Side-chain swaps in a minibinder against a bacterial four helix bundle protein

The target is a bacterial four helix bundle protein, with the sequence: MALVAKHFLKKGDSSDLVDRMAKNVLQLAELLVLDVKQGASSKDIQRRLSSMTGAMIQLEGYLESPKRERRIT

The starting minibinder is: MSIKERILRRFRKLARAWMRAQRRFRIVVRRKNGGGDDDDYEEEDVYDDVDEDESAATTIPVILAMILKIAMRLMRLVIKIIRFSRNNR

Predicted structure:
């Protein structure tokens, strides 16, 4: 089952989600380091950078946006 | 300011440096593919927290070294985030 968390405004799972997002960033960073050390192609490195950038943006947005859903629309 | 807020602030700072380095990598790779026109700019945004020299940051190996440096700092910070999340501290 995929992460079908559309809008979990109910707190309670934020710490678990933060942990998973942080581990994802850490794993991608480790893979990037390995790729660079092994002389991966620019194409492979760009792919890693894009994946890692997306994971970082996701983590950053979640860490900041516990108050984001407070904006009732 | 709490320890958690301080960690988040540092994370944002590293994320900005990361995105800058990624953008530069893309530019240099694109230039090698024959883009031709280099948008000359001096990287003088040398922050005291991240002491990097951009004087030779126009080649792929140099940019990769900078990216690696940021990635290693980010990994250490993310490990702290995970530990605080687990240890309830």
């Amino acid at each position: 089952m995929a992460l079908v968390a559309k809008h979990f405004l109910k707190k309670g799972d934020s710490s678990d989600l933060v942990d998973r997002m942080a581990k994802n960033v850490l794993q991608l960073a480790e893979l990037l380091v390995l790729d660079v050390k092994q002389g991966a192609s620019s194409k492979d490195i760009q792919r890693r950078l894009s994946s890692m950038t997306g994971a970082m943006i996701q983590l950053e947005g979640y860490l900041e946006s516990p108050k984001r859903e407070r904006r009732i629309t | 300011m709490s320890i958690k807020e301080r960690i988040l602030r540092r994370f944002r700072k590293l994320a900005r440096a990361w995105m800058r380095a990624q953008r530069r990598f893309r530019i240099v790779v694109r230039r090698k593919n024959g883009g031709g026109d280099d948008d000359d700019y001096e990287e003088e945004d040398v922050y005291d927290d991240v002491d990097e020299d951009e004087s030779a940051a126009t080649t792929i190996p140099v940019i990769l070294a900078m990216i690696l440096k940021i990635a290693m700092r980010l990994m250490r910070l993310v490990i702290k985030i995970i530990r605080f999340s687990r240890n309830n501290r």

All structures and binding changes here are computed, not measured, and reflect how a structure prediction model rates each variant's interface.

What happens when the binder's Ile82, in helix 3, becomes Glu? Prediction: affinity falls sharply. Ile82 rests against the target's Ala22 and Lys23, whereas the variant finds no reliable pose. A negative charge probably suits this spot poorly, with the target's Asp19 nearby.

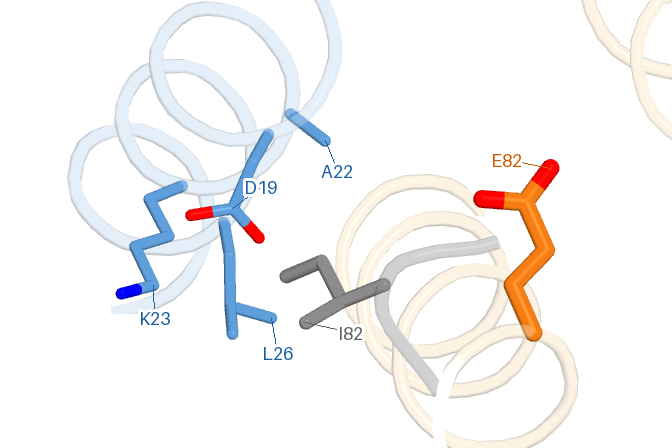
Ile82 to Glu near target Asp19, Ala22, Lys23 and Leu26, with the old side chain gray, the new one orange and target residues blue. Here and below, any dashes link polar atoms that lie close in one sampled model; a bond that most other predictions lack is treated as absent in the text.

How does the binder fare with Arg12 to Lys in helix 1 and Leu74 to Arg in helix 3? Prediction: binding is greatly reduced, with no dependable pose. Arg12 forms salt bridges with target Glu60 and Glu64, and Leu74 touches target Met56. Lys preserves the charge, so Arg on a nonpolar patch is the likelier problem, though the swaps are not tested separately.

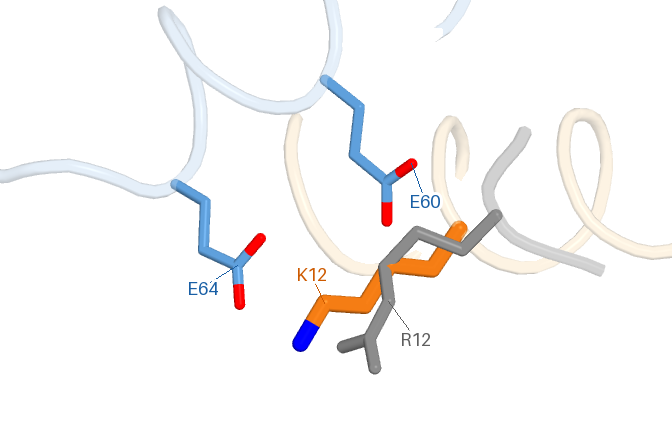
Arg12 to Lys, with target Glu60 and Glu64.

What about Leu8 to Val in helix 1, with Leu68 to Glu in helix 3? Prediction: the interface deteriorates badly, and the model cannot place the binder with confidence. Leu8 meets target Leu63, while Leu68 covers target Val33 and Val36. Either shortening the first or charging the second could spoil this hydrophobic packing.

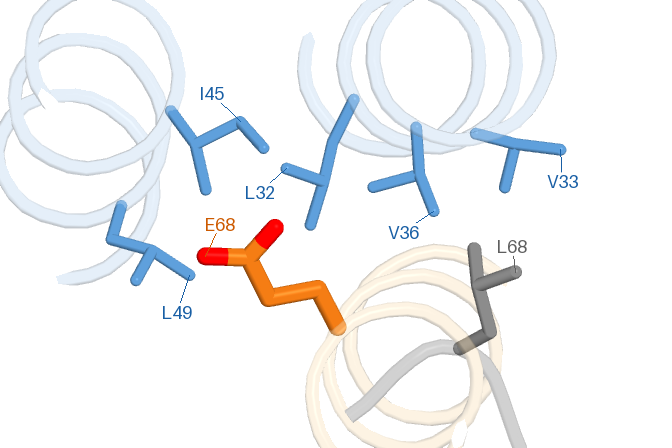
Leu68 to Glu among target Leu32, Val33, Val36, Ile45 and Leu49.

How does Leu68 to Tyr do alone? Prediction: affinity drops steeply. No convincing pose remains, which suggests that target Val33 and Val36 accommodate a compact aliphatic side chain better than a large ring with a hydroxyl.

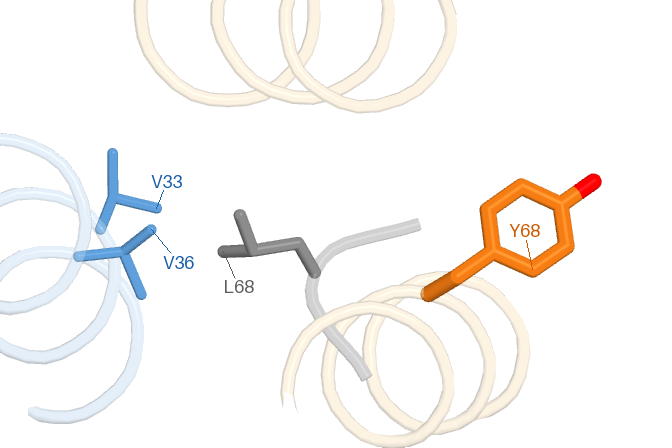
Leu68 to Tyr beside target Val33 and Val36.

What follows from Val78 to Met and Ser85 to Ile, both in helix 3? Prediction: the interface improves. Met78 retains valine's contacts with target Ala22 and Val25 and also reaches Leu26 and Leu59. Ser85 only grazes target Ser15 and Asp19, whereas Ile85 settles against Val18 and Asp19. The binder's Arg86 also no longer sits near the like-charged target Lys23. Fuller nonpolar packing plausibly explains the gain, though neither swap can be credited alone. This variant becomes the parent sequence, on which later steps build.

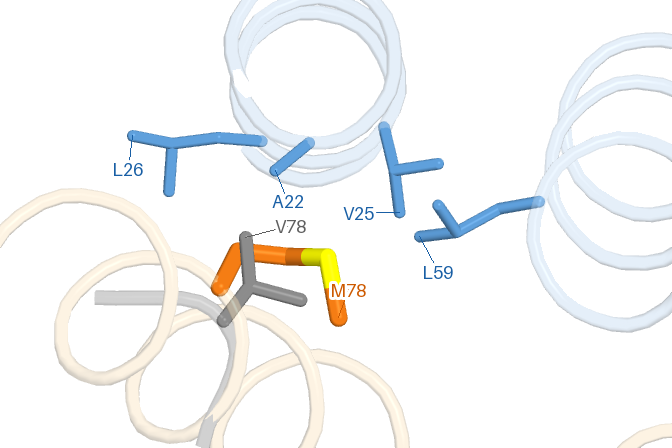
Val78 to Met, with target Ala22, Val25, Leu26 and Leu59.

What if Ala71 in helix 3 becomes Ser and the terminal Arg89 becomes His? Prediction: binding is much reduced. The binder adopts a different pose, and Ser71 loses alanine's light touch on target Ala29 and Leu32. Position 89 has no lasting contact either way. Such small contact changes do not explain so large a loss.

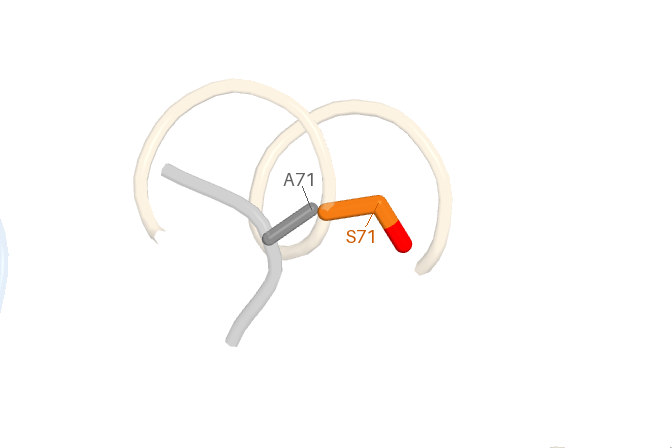
Ala71 to Ser, with no target residue near enough to draw.

Where does Trp18 to Phe, in helix 1, lead? Prediction: affinity falls a long way. Trp18 lies against target Leu32, Leu49, Met52 and Met56 and hydrogen bonds to Thr53. The pose shifts, leaving Phe18 with only Leu32 and Met52, and the binder's Ile81 leaves target Ala22. In this pose the smaller ring seems to underfill the site.

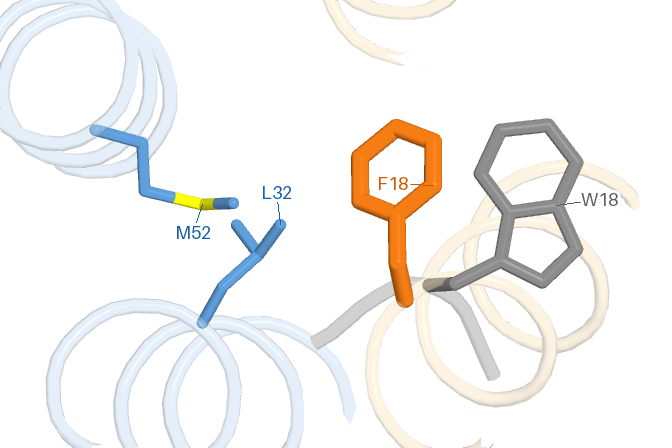
Trp18 to Phe beside target Leu32 and Met52.

How do Met75 to Asn in helix 3 and Arg89 to Tyr play out? Prediction: the interface deteriorates severely, leaving no trustworthy pose. Met75 spans target Leu26, Ala29 and Glu30, while Arg89 has no stable partner. Losing methionine's long nonpolar chain is therefore the more plausible cause.

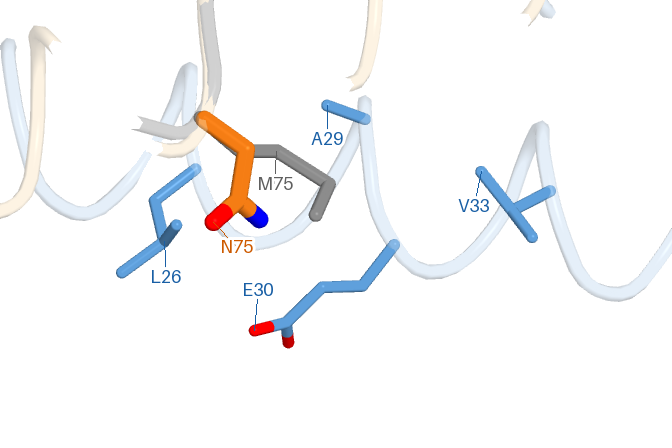
Met75 to Asn, with target Leu26, Ala29, Glu30 and Val33.

What comes of Lys4 to Arg in helix 1 and Ile79 to Lys in helix 3? Prediction: affinity rises. Neither residue at position 4 holds a steady target contact, and Lys79 leans on target Leu26 as isoleucine does, presumably through its hydrocarbon stem. The contacts leave the gain unexplained. Both swaps join the parent sequence.

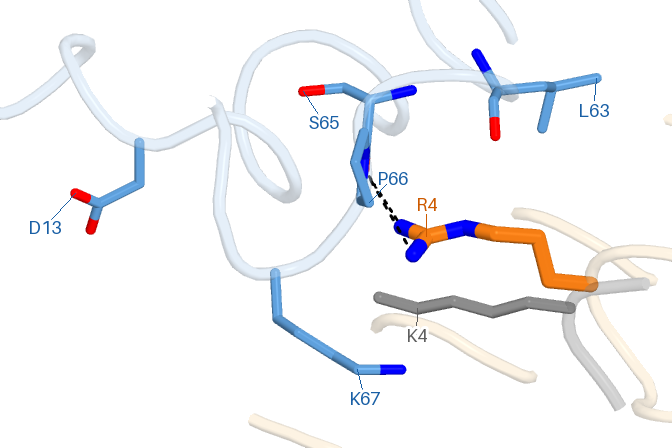
Lys4 to Arg near target Asp13, Leu63, Ser65, Pro66 and Lys67.

What does Phe25 to Ser do in helix 1? Prediction: binding is drastically reduced, and the pose becomes uncertain. The ring covers target Ser42, Ile45, Gln46 and Leu49, a surface that serine is probably too small and polar to fill.

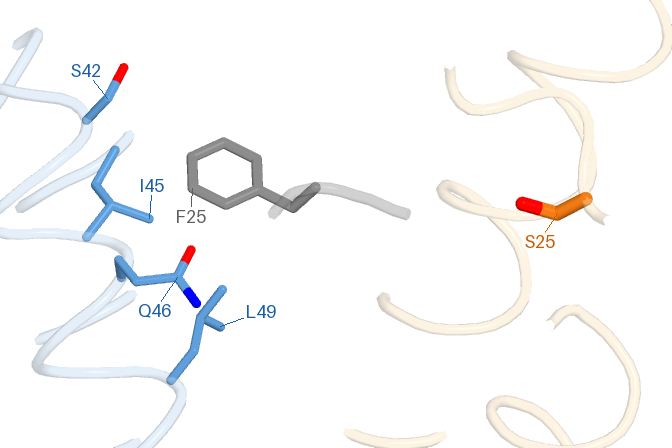
Phe25 to Ser facing target Ser42, Ile45, Gln46 and Leu49.

What if the binder's Met78 becomes Arg? Prediction: affinity plunges, and no credible pose emerges. Met78 nestles among target Ala22, Val25, Leu26 and Leu59. Since Val also fits here and Met is itself long, burying a charge is the likely difficulty.

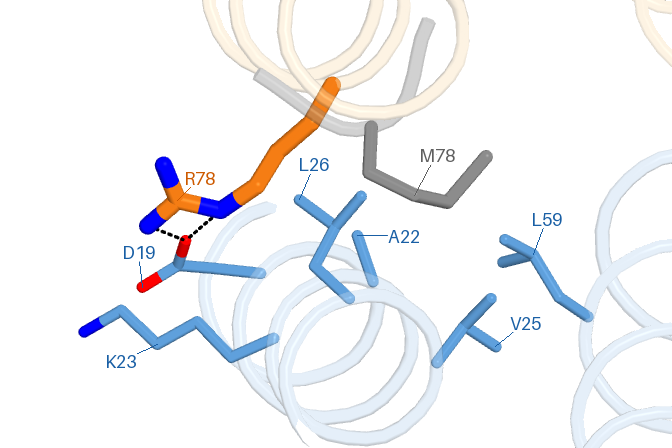
Met78 to Arg near target Ala22, Val25, Leu26 and Leu59.

How does helix 3 respond to Ile60 to Asn with Leu68 to Phe? Prediction: the interface deteriorates greatly. The binder docks differently, and Phe68 has no consistent contact in place of leucine's hold on target Val33 and Val36. Position 60 just brushes target Ser42 before and after. Together with the Tyr result, this suggests that rings fit poorly at 68, although Asn60 may contribute.

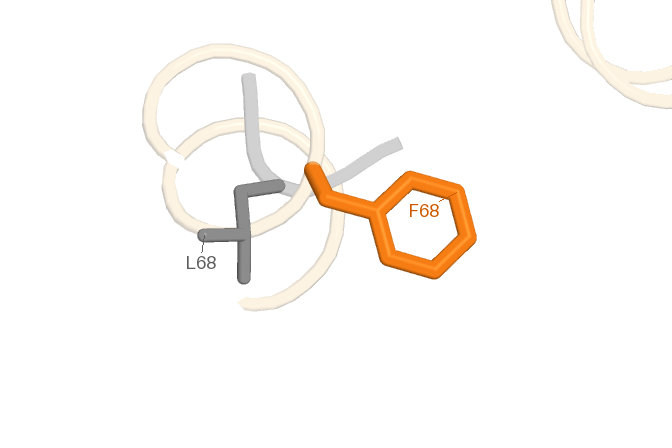
Leu68 to Phe, with no target residue within drawing range.

What results from Arg26 to His in helix 1 and Ile82 to Tyr? Prediction: binding is strongly reduced. His26 packs against and hydrogen bonds to target Gln46, which Arg26 hardly reaches, and the binder's Val29 meets Gln46 too. However, Tyr82 trades target Ala22 and Lys23 for Asp19. The binder's Phe11 and Ile81 also lose target Leu63 and Ala22 respectively, and its Gln22 loses a hydrogen bond to target Thr53. These losses apparently outweigh the new contacts.

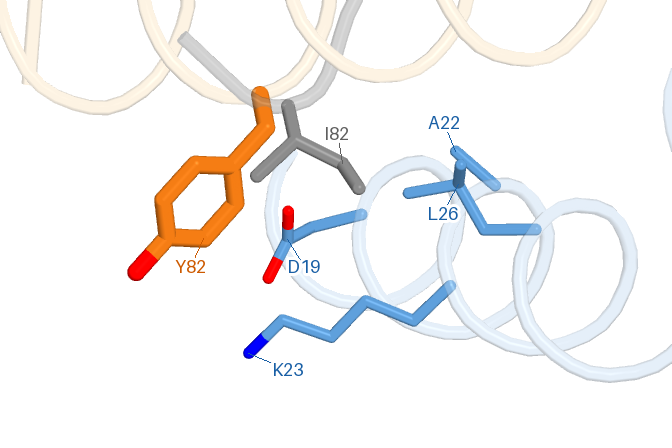
Ile82 to Tyr, with target Asp19, Ala22, Lys23 and Leu26.

How does Trp18 to Phe fare now that the parent sequence carries Arg4 and Lys79? Prediction: the interface improves. Phe18 gives up the hydrogen bond to target Thr53 but this time keeps Leu32, Leu49, Met52 and Met56. The binder's Arg4 now touches target Phe8 and hydrogen bonds to its backbone, despite approaching the like-charged Lys10. Binder Phe11 and Ile81 release target Leu63 and Ala22 respectively. Phe evidently can fill the site, and Arg4 may help hold a suitable pose, though the reason for the reversal is uncertain. Phe18 enters the parent sequence.

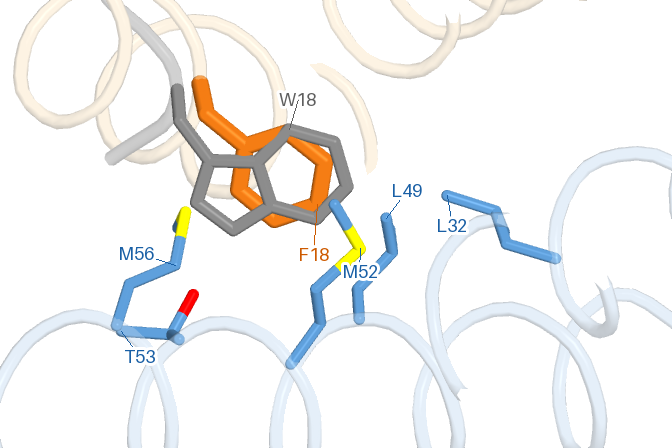
Trp18 to Phe among target Leu32, Leu49, Met52, Thr53 and Met56.

What happens with Arg26 to Lys and Ile82 to Ala? Prediction: affinity falls heavily. The pose shifts, Lys26 loses arginine's faint contact with target Gln46, and Ala82 no longer holds target Ala22 and Lys23. Arg4 also comes away from target Phe8. Alanine's short reach is a plausible cause, but it is not isolated.

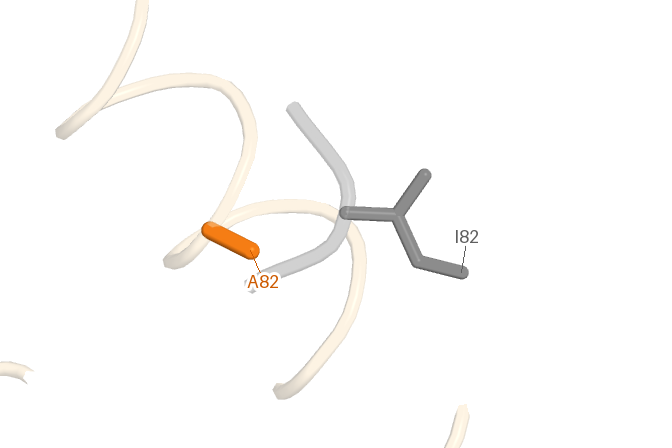
Ile82 to Ala, with no target residue close enough to show.

What about Gln22 to Glu in the binder's helix 1? Prediction: binding is sharply reduced, with no settled pose. Gln22 lies on target Leu49 and hydrogen bonds to Ser50 and Thr53. Glu has a similar shape but lacks the amide's hydrogen bond donor and brings a charge that is probably costly to bury.

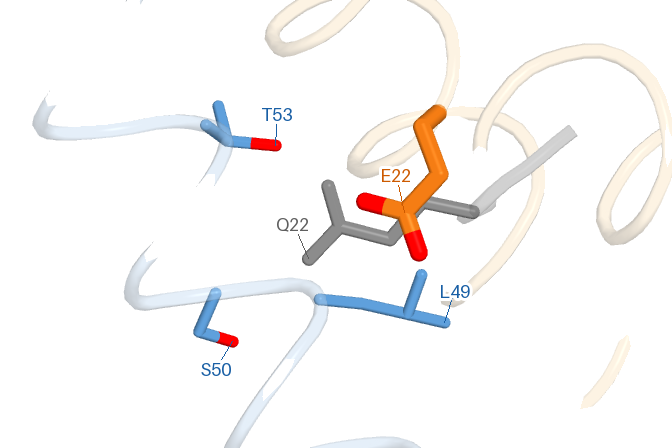
Gln22 to Glu beside target Leu49, Ser50 and Thr53.

How does Ile82 to Arg compare? Prediction: binding is essentially unchanged. Arg82 keeps the packing against target Ala22 and Lys23 and adds a salt bridge to Asp19, perhaps offset by repulsion from Lys23. The parent sequence retains Ile82.

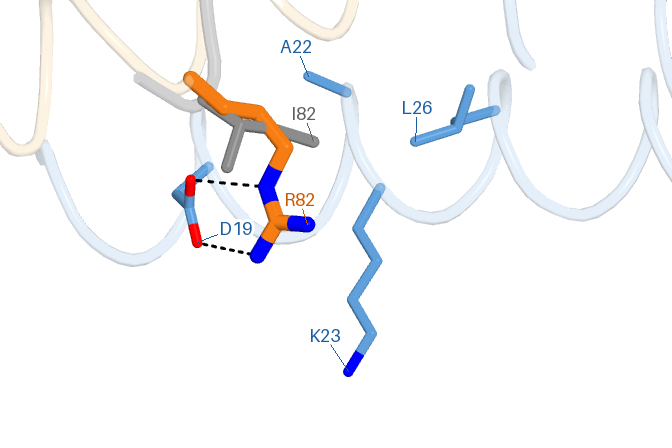
Ile82 to Arg near target Asp19, Ala22, Lys23 and Leu26.

The best design combines Lys4 to Arg, Trp18 to Phe, Val78 to Met, Ile79 to Lys and Ser85 to Ile. Its modelled interface is confident and far better than the starting one, and its sequence is: MSIRERILRRFRKLARAFMRAQRRFRIVVRRKNGGGDDDDYEEEDVYDDVDEDESAATTIPVILAMILKIAMRLMRLMKKIIRFIRNNR

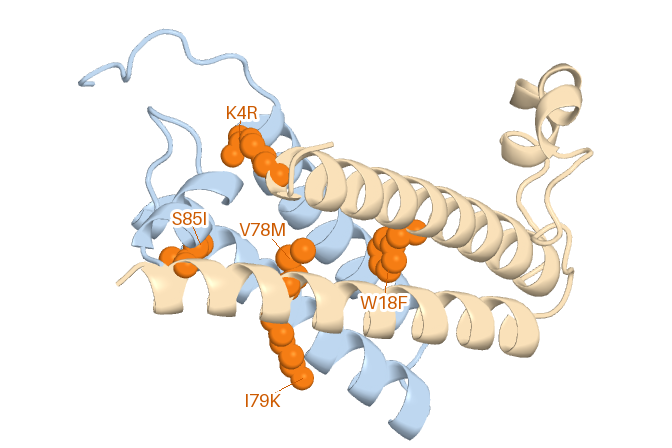
The final complex, with the target pale blue, the binder pale orange and side chains that differ from the start as orange spheres.

For this target, the predictions favor a broad nonpolar face built from binder helices 1 and 3. Helix 1 supplies aromatic rings: Phe11 against target Met56, Leu59 and Glu60, Phe18 against Leu32, Leu49, Met52 and Met56, and Phe25 against Ile45 and Leu49. The choice of Trp or Phe at 18 depends on the surrounding sequence. Helix 3 supplies aliphatic side chains, notably Leu68, Leu74 and Met75, with Met78 and Ile85 favored as a pair. Position 82 appears to need a chain that packs against target Ala22 and Lys23, as Ile and Arg do.

Polar contacts complete the modelled interface. The binder's neutral Gln22 bonds to target Ser50 and Thr53, Arg12 pairs with target Glu60 and Glu64, and in the final design Arg4 reaches target Asp13 and the backbone of Phe8 and Leu63. The predictions argue against Glu at binder positions 22 and 82, Arg at 78, Ser at 25 and rings at 68. Less certainly, because the swaps come in pairs, they also discourage charge at 68 or 74, Asn at 75, and Ala or Tyr at 82.